# Tuning a nanobody against the RelE toxin

Target, the mRNA-degrading endonuclease RelE from Actinomycetes: MSDERLWRVELTSPAIRDLGRIPPRYASAIVEFLTAVLPIDPPRMGKPMHNELEGLQGARRGDYRVLYRIDQEQNALFVIRIDHCGRIYRTR

Starting nanobody (VHH): EVQLVESGGGLVQAGGSLRLSCAASGSTLSSNISRWYRQAPGKQRELVASILLGRFPFYVDSVKGRFTISRDNAENTLYLQMNSLKPEDTAVYYCWDLPGRYGNEGYWGQGTQVTVSS

Predicted complex (target, then binder):
């Protein structure tokens, strides 16, 4: 029997590749966030993005930012990118 | 219907090792997130480890370096390898998974007892 409702977490192919390039020591905190924190309350755990990133949420873990989209109808969140804070703007 | 069944628990001396398994029946371990929890007598259930996509693990500080979580998607099985066991690791261990695309609620196994004697 389940005790709580959680949001389903999906990752895009770019996000999976992003996470795979992060050294394991730093990736661990991001994995904790994605598996144990973010699924509980995705709107609360990040901040709304603006301009070209409108409609997305951003959350920082260490020197990295998790960029995700919330889908209320599916009760799911989609991780779009995970990158170093200075890099994510360079890859546009 | 999904049922999670843990196995591999038992009595072991400090410094020893155990390998816990969690097999899902009725469906696959299809969620992107799988977890191991434990609950010692009189304590709240606590997260021990989680794994994302069967590829990216997280461990709480108290077990880091001693425990290894893994998931075999082909065998539909979640594992916890526990090395260098300590008396404070004594607890009932539970696996957790979010089965399939049908629900947003995780499922718990019934638990397997791990007892570490000094």
């Amino acid at each position: 029997m389940s005790d709580e409702r959680l949001w389903r977490v999906e990752l895009t192919s770019p996000a999976i590749r992003d996470l795979g390039r992060i050294p394991p020591r730093y990736a661990s905190a991001i994995v904790e966030f994605l598996t144990a924190v973010l699924p509980i309350d995705p709107p609360r755990m990040g901040k709304p993005m603006h301009n070209e990133l409108e409609g997305l949420q951003g959350a920082r873990r260490g020197d990295y930012r998790v960029l995700y989209r919330i889908d209320q109808e599916q009760n799911a969140l989609f991780v779009i990118r995970i990158d170093h804070c200075g890099r994510i703007y360079r890859t546009r | 219907e999904v049922q999670l069944v843990e196995s591999g628990g038992g009595l072991v001396q400090a410094g020893g090792s155990l390998r816990l398994s969690c097999a899902a029946s009725g469906s696959t371990l299809s969620s992107n997130i799988s977890r191991w929890y434990r609950q010692a007598p009189g304590k709240q259930r606590e997260l021990v480890a989680s794994i994302l996509l069967g590829r990216f693990p997280f461990y709480v500080d108290s077990v880091k370096g001693r425990f290894t979580i893994s998931r075999d998607n082909a065998e539909n099985t979640l594992y916890l390898q526990m090395n260098s066991l300590k008396p404070e690791d004594t607890a009932v261990y539970y696996c957790w998974d979010l089965p399939g695309r049908y629900g947003n609620e995780g499922y718990w196994g019934q638990g397997t007892q791990v007892t570490v004697s000094s």

The site spans the target's loop at E4–W7, the strand R8–L11, nearby N75, and helical residues from I16 to I40. Each chain is numbered sequentially, without an antibody scheme. All structures and outcomes are computed, and none has been checked by experiment.

Every mutation is in the nanobody. Each trial modifies the parent sequence, meaning the best design so far, and is compared with it.

## Trial 1

Q: Is the S50P/L52I variant predicted to gain or lose affinity?

A: It is predicted to lose a great deal, so the parent sequence stays. In CDR2, S50 hydrogen-bonds to target T35, while L52 lies against target L11, L34 and T35. The variant cannot be placed reliably. Proline removes the hydroxyl and isoleucine branches closer to the backbone, so either could spoil the fit.

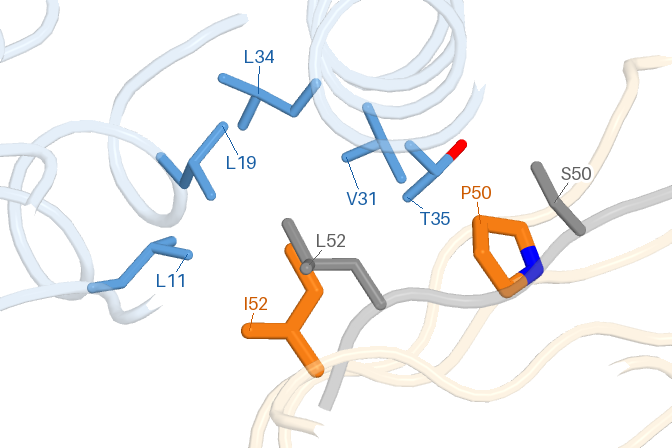
S50P and L52I near target L11, L34 and T35, with old side chains gray, new ones orange and target residues blue. These views use one predicted model apiece and draw its polar contacts as dashes; the text counts only contacts that most of the models share.

## Trial 2

Q: Is the N32Y/F56P variant worth pursuing for binding?

A: No, its predicted binding is far worse. N32 in CDR1 hydrogen-bonds to target E10 and the V9 backbone, and F56 in CDR2 covers target L19 and G20. No dependable complex emerges. Tyrosine may crowd the strand, or proline may distort CDR2.

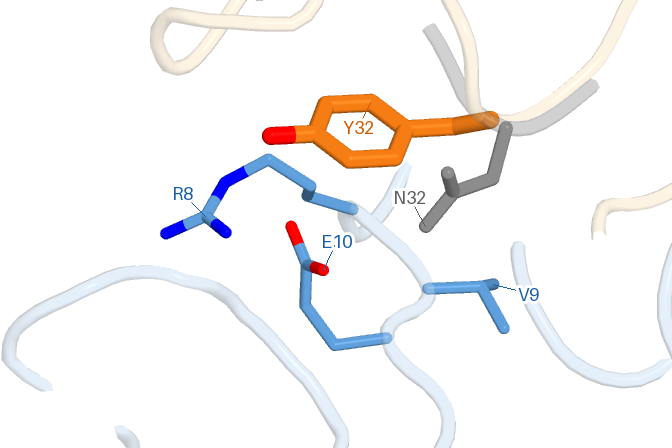
N32Y, overlaid on the parent's pose, beside target R8, V9 and E10.

## Trial 3

Q: Should L52T/E105G go into the affinity-maturation round?

A: No; the pair seems to undermine modelled binding severely, leaving the pose uncertain. Threonine offers less nonpolar surface to target L11, L34 and T35. In CDR3, glycine removes the side chain that hydrogen-bonds to target S2 and touches R5. Either loss could matter.

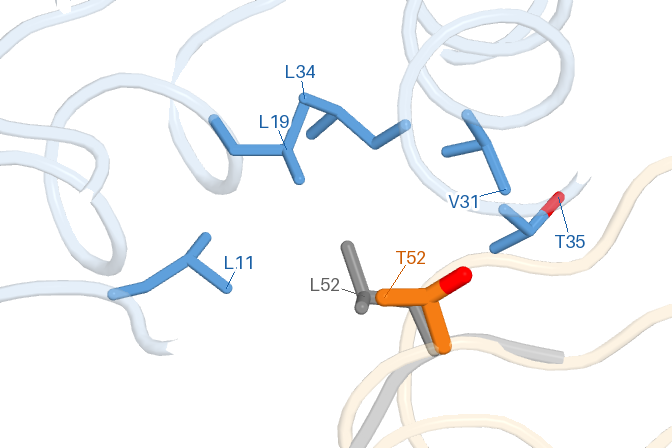
L52T, overlaid on the parent's pose, near target L11, L34 and T35.

## Trial 4

Q: Does the model have N32L gaining or losing affinity?

A: It loses heavily in the model, and no trustworthy pose remains. Leucine is close to asparagine in size but cannot make its hydrogen bonds to target V9 and E10. This single mutation suggests that the strand needs a polar partner here.

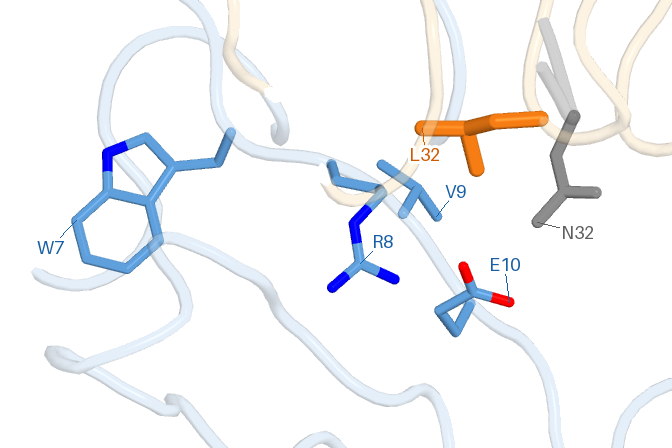
N32L, overlaid on the parent's pose, beside target W7 through E10.

## Trial 5

Q: Is the G106T variant worth pursuing?

A: Yes, it is predicted to bind better and becomes the parent sequence. G106 in CDR3 only grazes target S2 and E4, and threonine only grazes L6, which explains little.

Elsewhere, binder N32 settles against target R8 and V9, and binder L52 trades L11 for V9. Binder I33 leaves target V9, and binder S50 loses its hydrogen bond to T35. Threonine may act indirectly by restricting the loop.

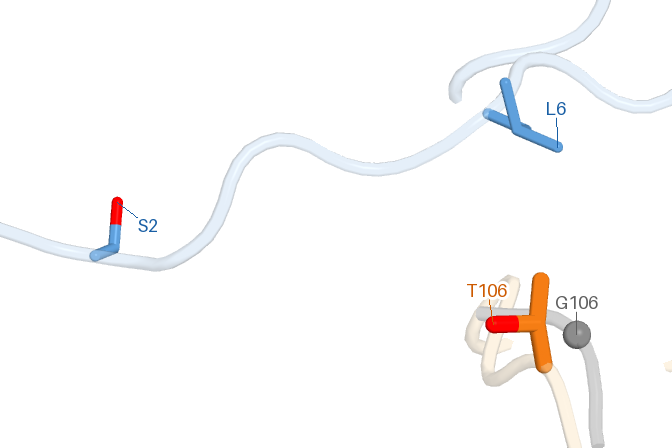
G106T with target S2 and L6.

## Trial 6

Q: Should N32D/F58D go into the maturation round?

A: No; predicted binding collapses, with no convincing placement. Aspartate cannot donate N32's hydrogen bond to the target V9 backbone. In CDR2, F58 rests on target V31 and E32, where aspartate would replace a broad ring with a charge likely to repel E32.

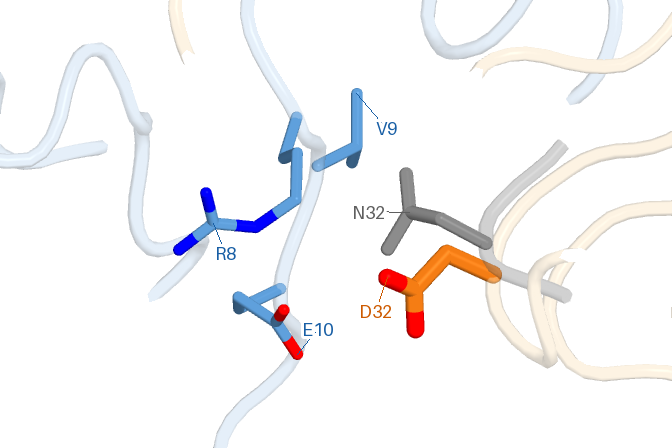
N32D, overlaid on the parent's pose, beside target R8, V9 and E10.

## Trial 7

Q: Would you expect P57V/N104L to gain or lose affinity?

A: It loses a lot of predicted affinity and docks differently. N104 in CDR3 hydrogen-bonds to target R8 and the backbones of L6 and N75, whereas L104 ends up at target S28. Position 57 in CDR2 shifts from brushing target V31 to brushing I16. Losing either the polar amide or proline's rigidity could explain the move.

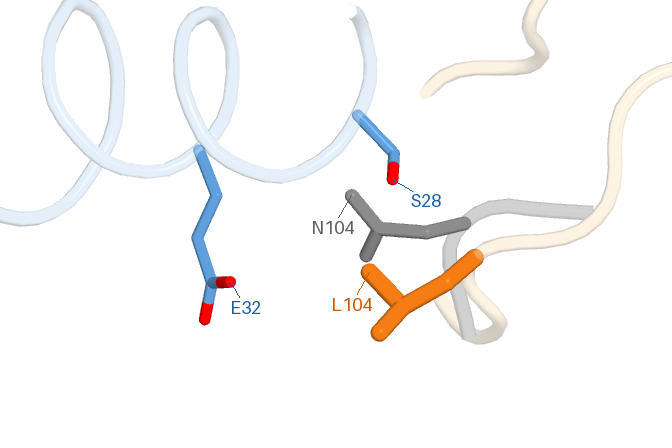
N104L near target S28 and E32, with parent and variant superimposed.

## Trial 8

Q: Is the L53N/L98F variant worth pursuing?

A: Yes, its modelled binding is better, and both mutations enter the parent sequence. In CDR3, L98 reaches only target R8, while phenylalanine spreads across L6, W7 and R8. In CDR2, N53 keeps only a faint touch on target V9 and L11, but neighboring L52 regains L11. The ring's wider coverage is a plausible cause, though it is not tested alone.

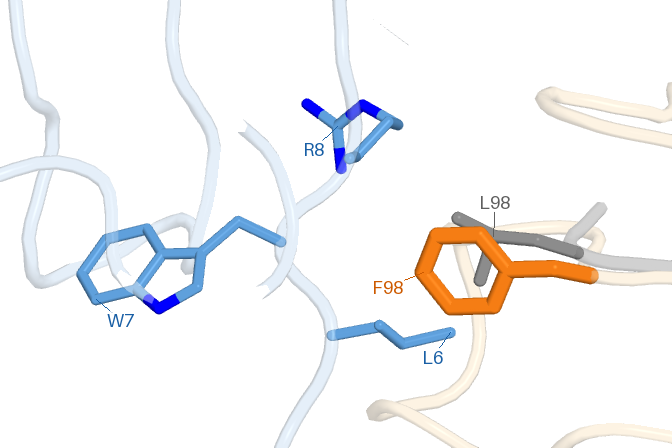
L98F with target L6, W7 and R8.

## Trial 9

Q: Should N104R/E105R go into the maturation round?

A: Yes; the pair seems to boost predicted binding and is carried forward. N104 by now leans only on target R5. Arginine extends along target R5, L6, W7 and N75 and hydrogen-bonds to the L6 backbone, while binder T106 also closes onto L6.

E105 has no lasting contact in the parent sequence, and R105 just skims target E4. Arginine's reach at 104 may be what helps, but a charge effect at 105 remains possible.

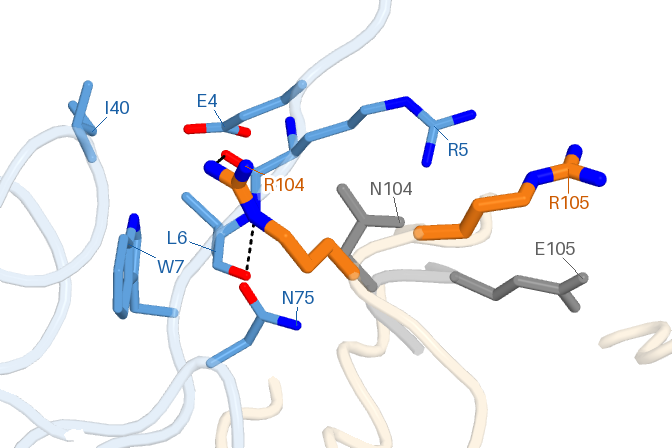
N104R and E105R with target E4 through W7 and N75.

## Trial 10

Q: Is F58R/F98L predicted to gain or lose affinity?

A: It is predicted to lose sharply, and its pose is unresolved. The variant gives up one ring on target V31 and E32 and another on L6, W7 and R8. Earlier designs dock with L98, which casts suspicion on R58 without isolating it.

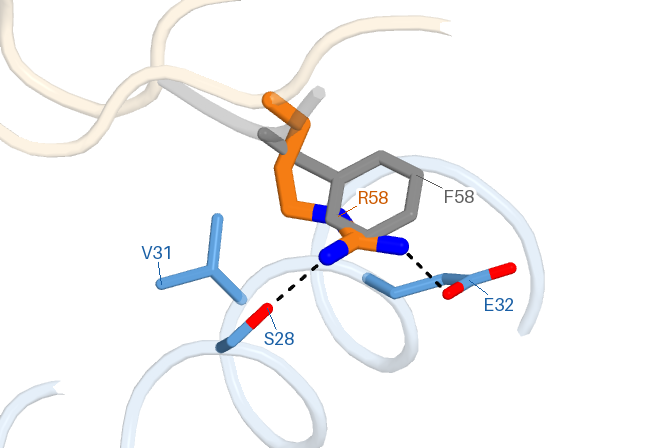
F58R near target S28, V31 and E32.

## Trial 11

Q: Is the R101A variant worth pursuing?

A: Not for binding; the prediction is about unchanged, so R101 stays. This CDR3 arginine forms a salt bridge with target E10 but also sits near positively charged target R8. Alanine engages neither, so the lost attraction and relieved repulsion may cancel.

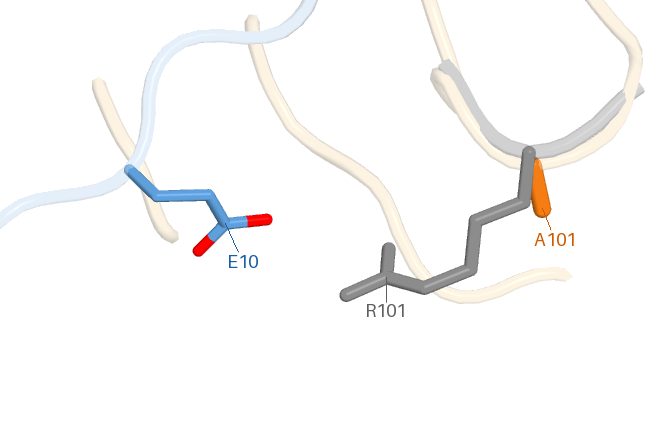
R101A near target E10.

## Trial 12

Q: Should F58Y go into the maturation round?

A: It is optional; modelled binding seems unaffected, and the parent sequence keeps F58. Tyrosine lies against target V31 and E32 just as phenylalanine does. The shared ring apparently does the work, with no evident benefit from the hydroxyl.

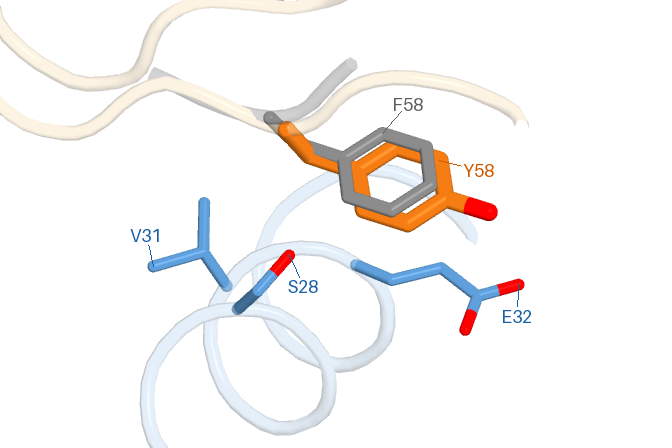
F58Y with target S28, V31 and E32.

## Trial 13

Q: Does I33T/F58V gain or lose affinity in the model?

A: Its modelled affinity falls steeply. I33 in CDR1 nestles against target T35 and P39, whereas threonine hardly reaches T35. V58 still meets target V31 and E32, though with a smaller side chain. Binder R104 and T106 also lose their packing against target L6, suggesting that shrinking these residues loosens the wider interface.

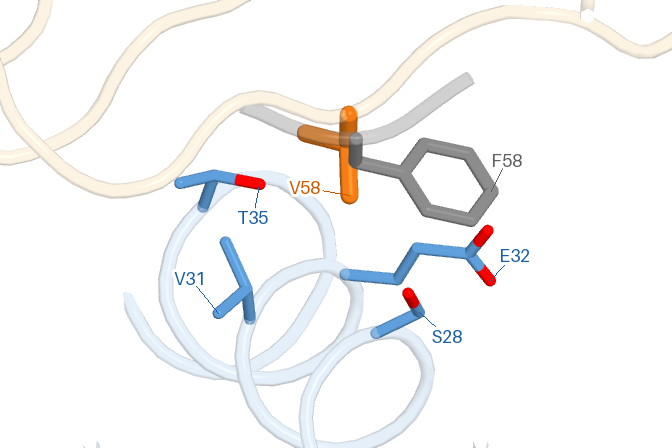
F58V with target S28, V31, E32 and T35.

## Trial 14

Q: Is the L29S/F56I variant worth pursuing?

A: Yes, it is expected to bind better and becomes the parent sequence. Position 29 in CDR1 makes no persistent contact with either side chain. F56 touches target L11, I16, L19 and V31, while isoleucine keeps just L19 and V31.

Meanwhile, binder N53 gains a hydrogen bond to target E10, and binder F58 reaches target S28. A smaller hydrophobic residue may let CDR2 seat better, although L29S could contribute indirectly.

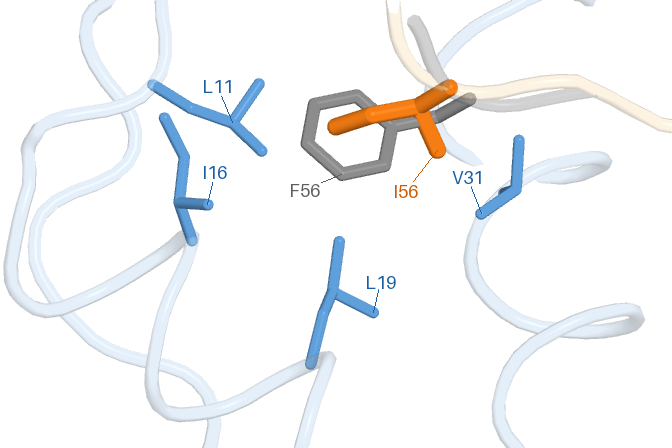
F56I with target L11, I16, L19 and V31.

## Trial 15

Q: Should L52M/P57R go into the maturation round?

A: No; the pair seems to damage predicted binding badly, and the nanobody adopts another pose. L52 sits against target V9, L11 and T35, and P57 lightly touches V31. Neither replacement holds a contact. Leucine's shape or proline's constraint may be needed to position CDR2.

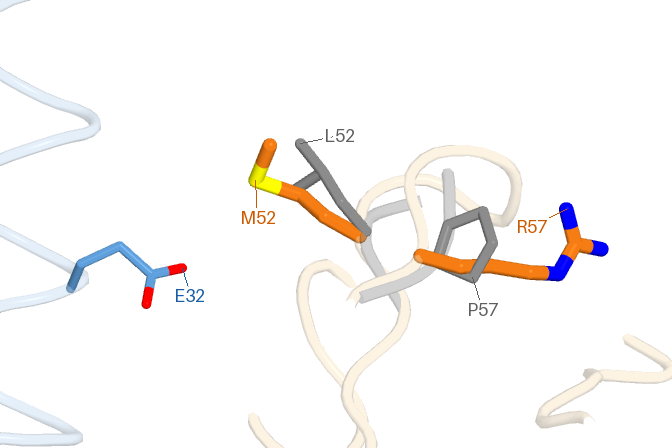
L52M and P57R with target E32, parent and variant superimposed.

## Trial 16

Q: Is F58K predicted to gain or lose affinity?

A: It loses predicted affinity, so F58 stays. Phenylalanine contacts target S28 and E32, while lysine keeps only E32. Binder I33 also loses target P39, and binder N53 loses its hydrogen bond to E10. An opposite charge beside E32 apparently cannot replace a flat ring.

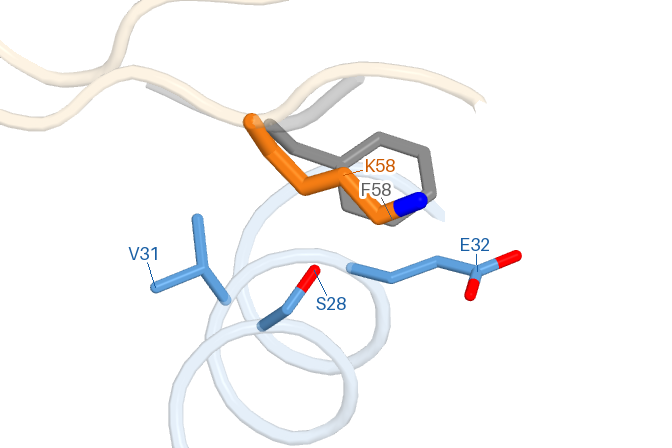
F58K with target S28, V31 and E32.

## What this target wants

The best design comes from trial 14 and carries L29S, L53N, F56I, L98F, N104R, E105R and G106T. Its interface is modelled with confidence, and its predicted binding is far better than the starting nanobody's.

Final sequence: EVQLVESGGGLVQAGGSLRLSCAASGSTSSSNISRWYRQAPGKQRELVASILNGRIPFYVDSVKGRFTISRDNAENTLYLQMNSLKPEDTAVYYCWDFPGRYGRRTYWGQGTQVTVSS

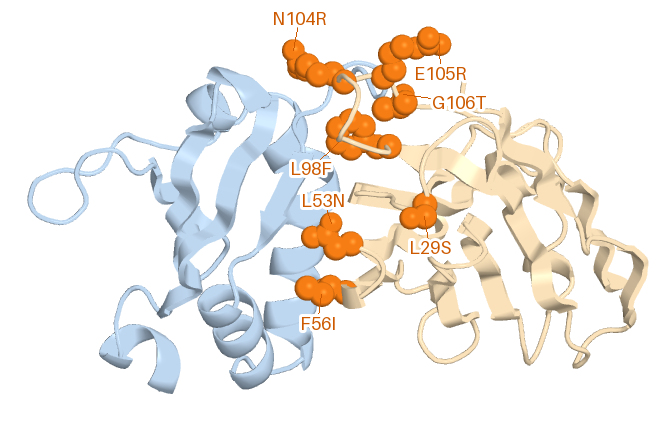
The whole final complex, with the target pale blue, the nanobody pale orange and side chains that differ from the start as orange spheres.

Along the target's strand, the predictions favor polar partners: binder N32 bonding to the V9 backbone and N53 to E10. At the preceding loop, they favor aromatic F98 across target L6–R8, with R104 and T106 supplying both packing and backbone hydrogen bonds.

On the helical side, they favor nonpolar shapes: binder I33 at target T35 and P39, L52 between V9, L11 and T35, I56 at L19 and V31, and a ring at 58, either phenylalanine or tyrosine, beside E32. Binder R35 adds a hydrogen bond to the target T35 backbone, while R101 appears dispensable.

The clearest things to avoid are leucine at binder position 32 and lysine at 58, each tested alone. Other nonaromatic residues at 58, other replacements for N32, and changes to I33, L52 or P57 also fare poorly in the predictions, but only in pairs, so their individual costs remain uncertain.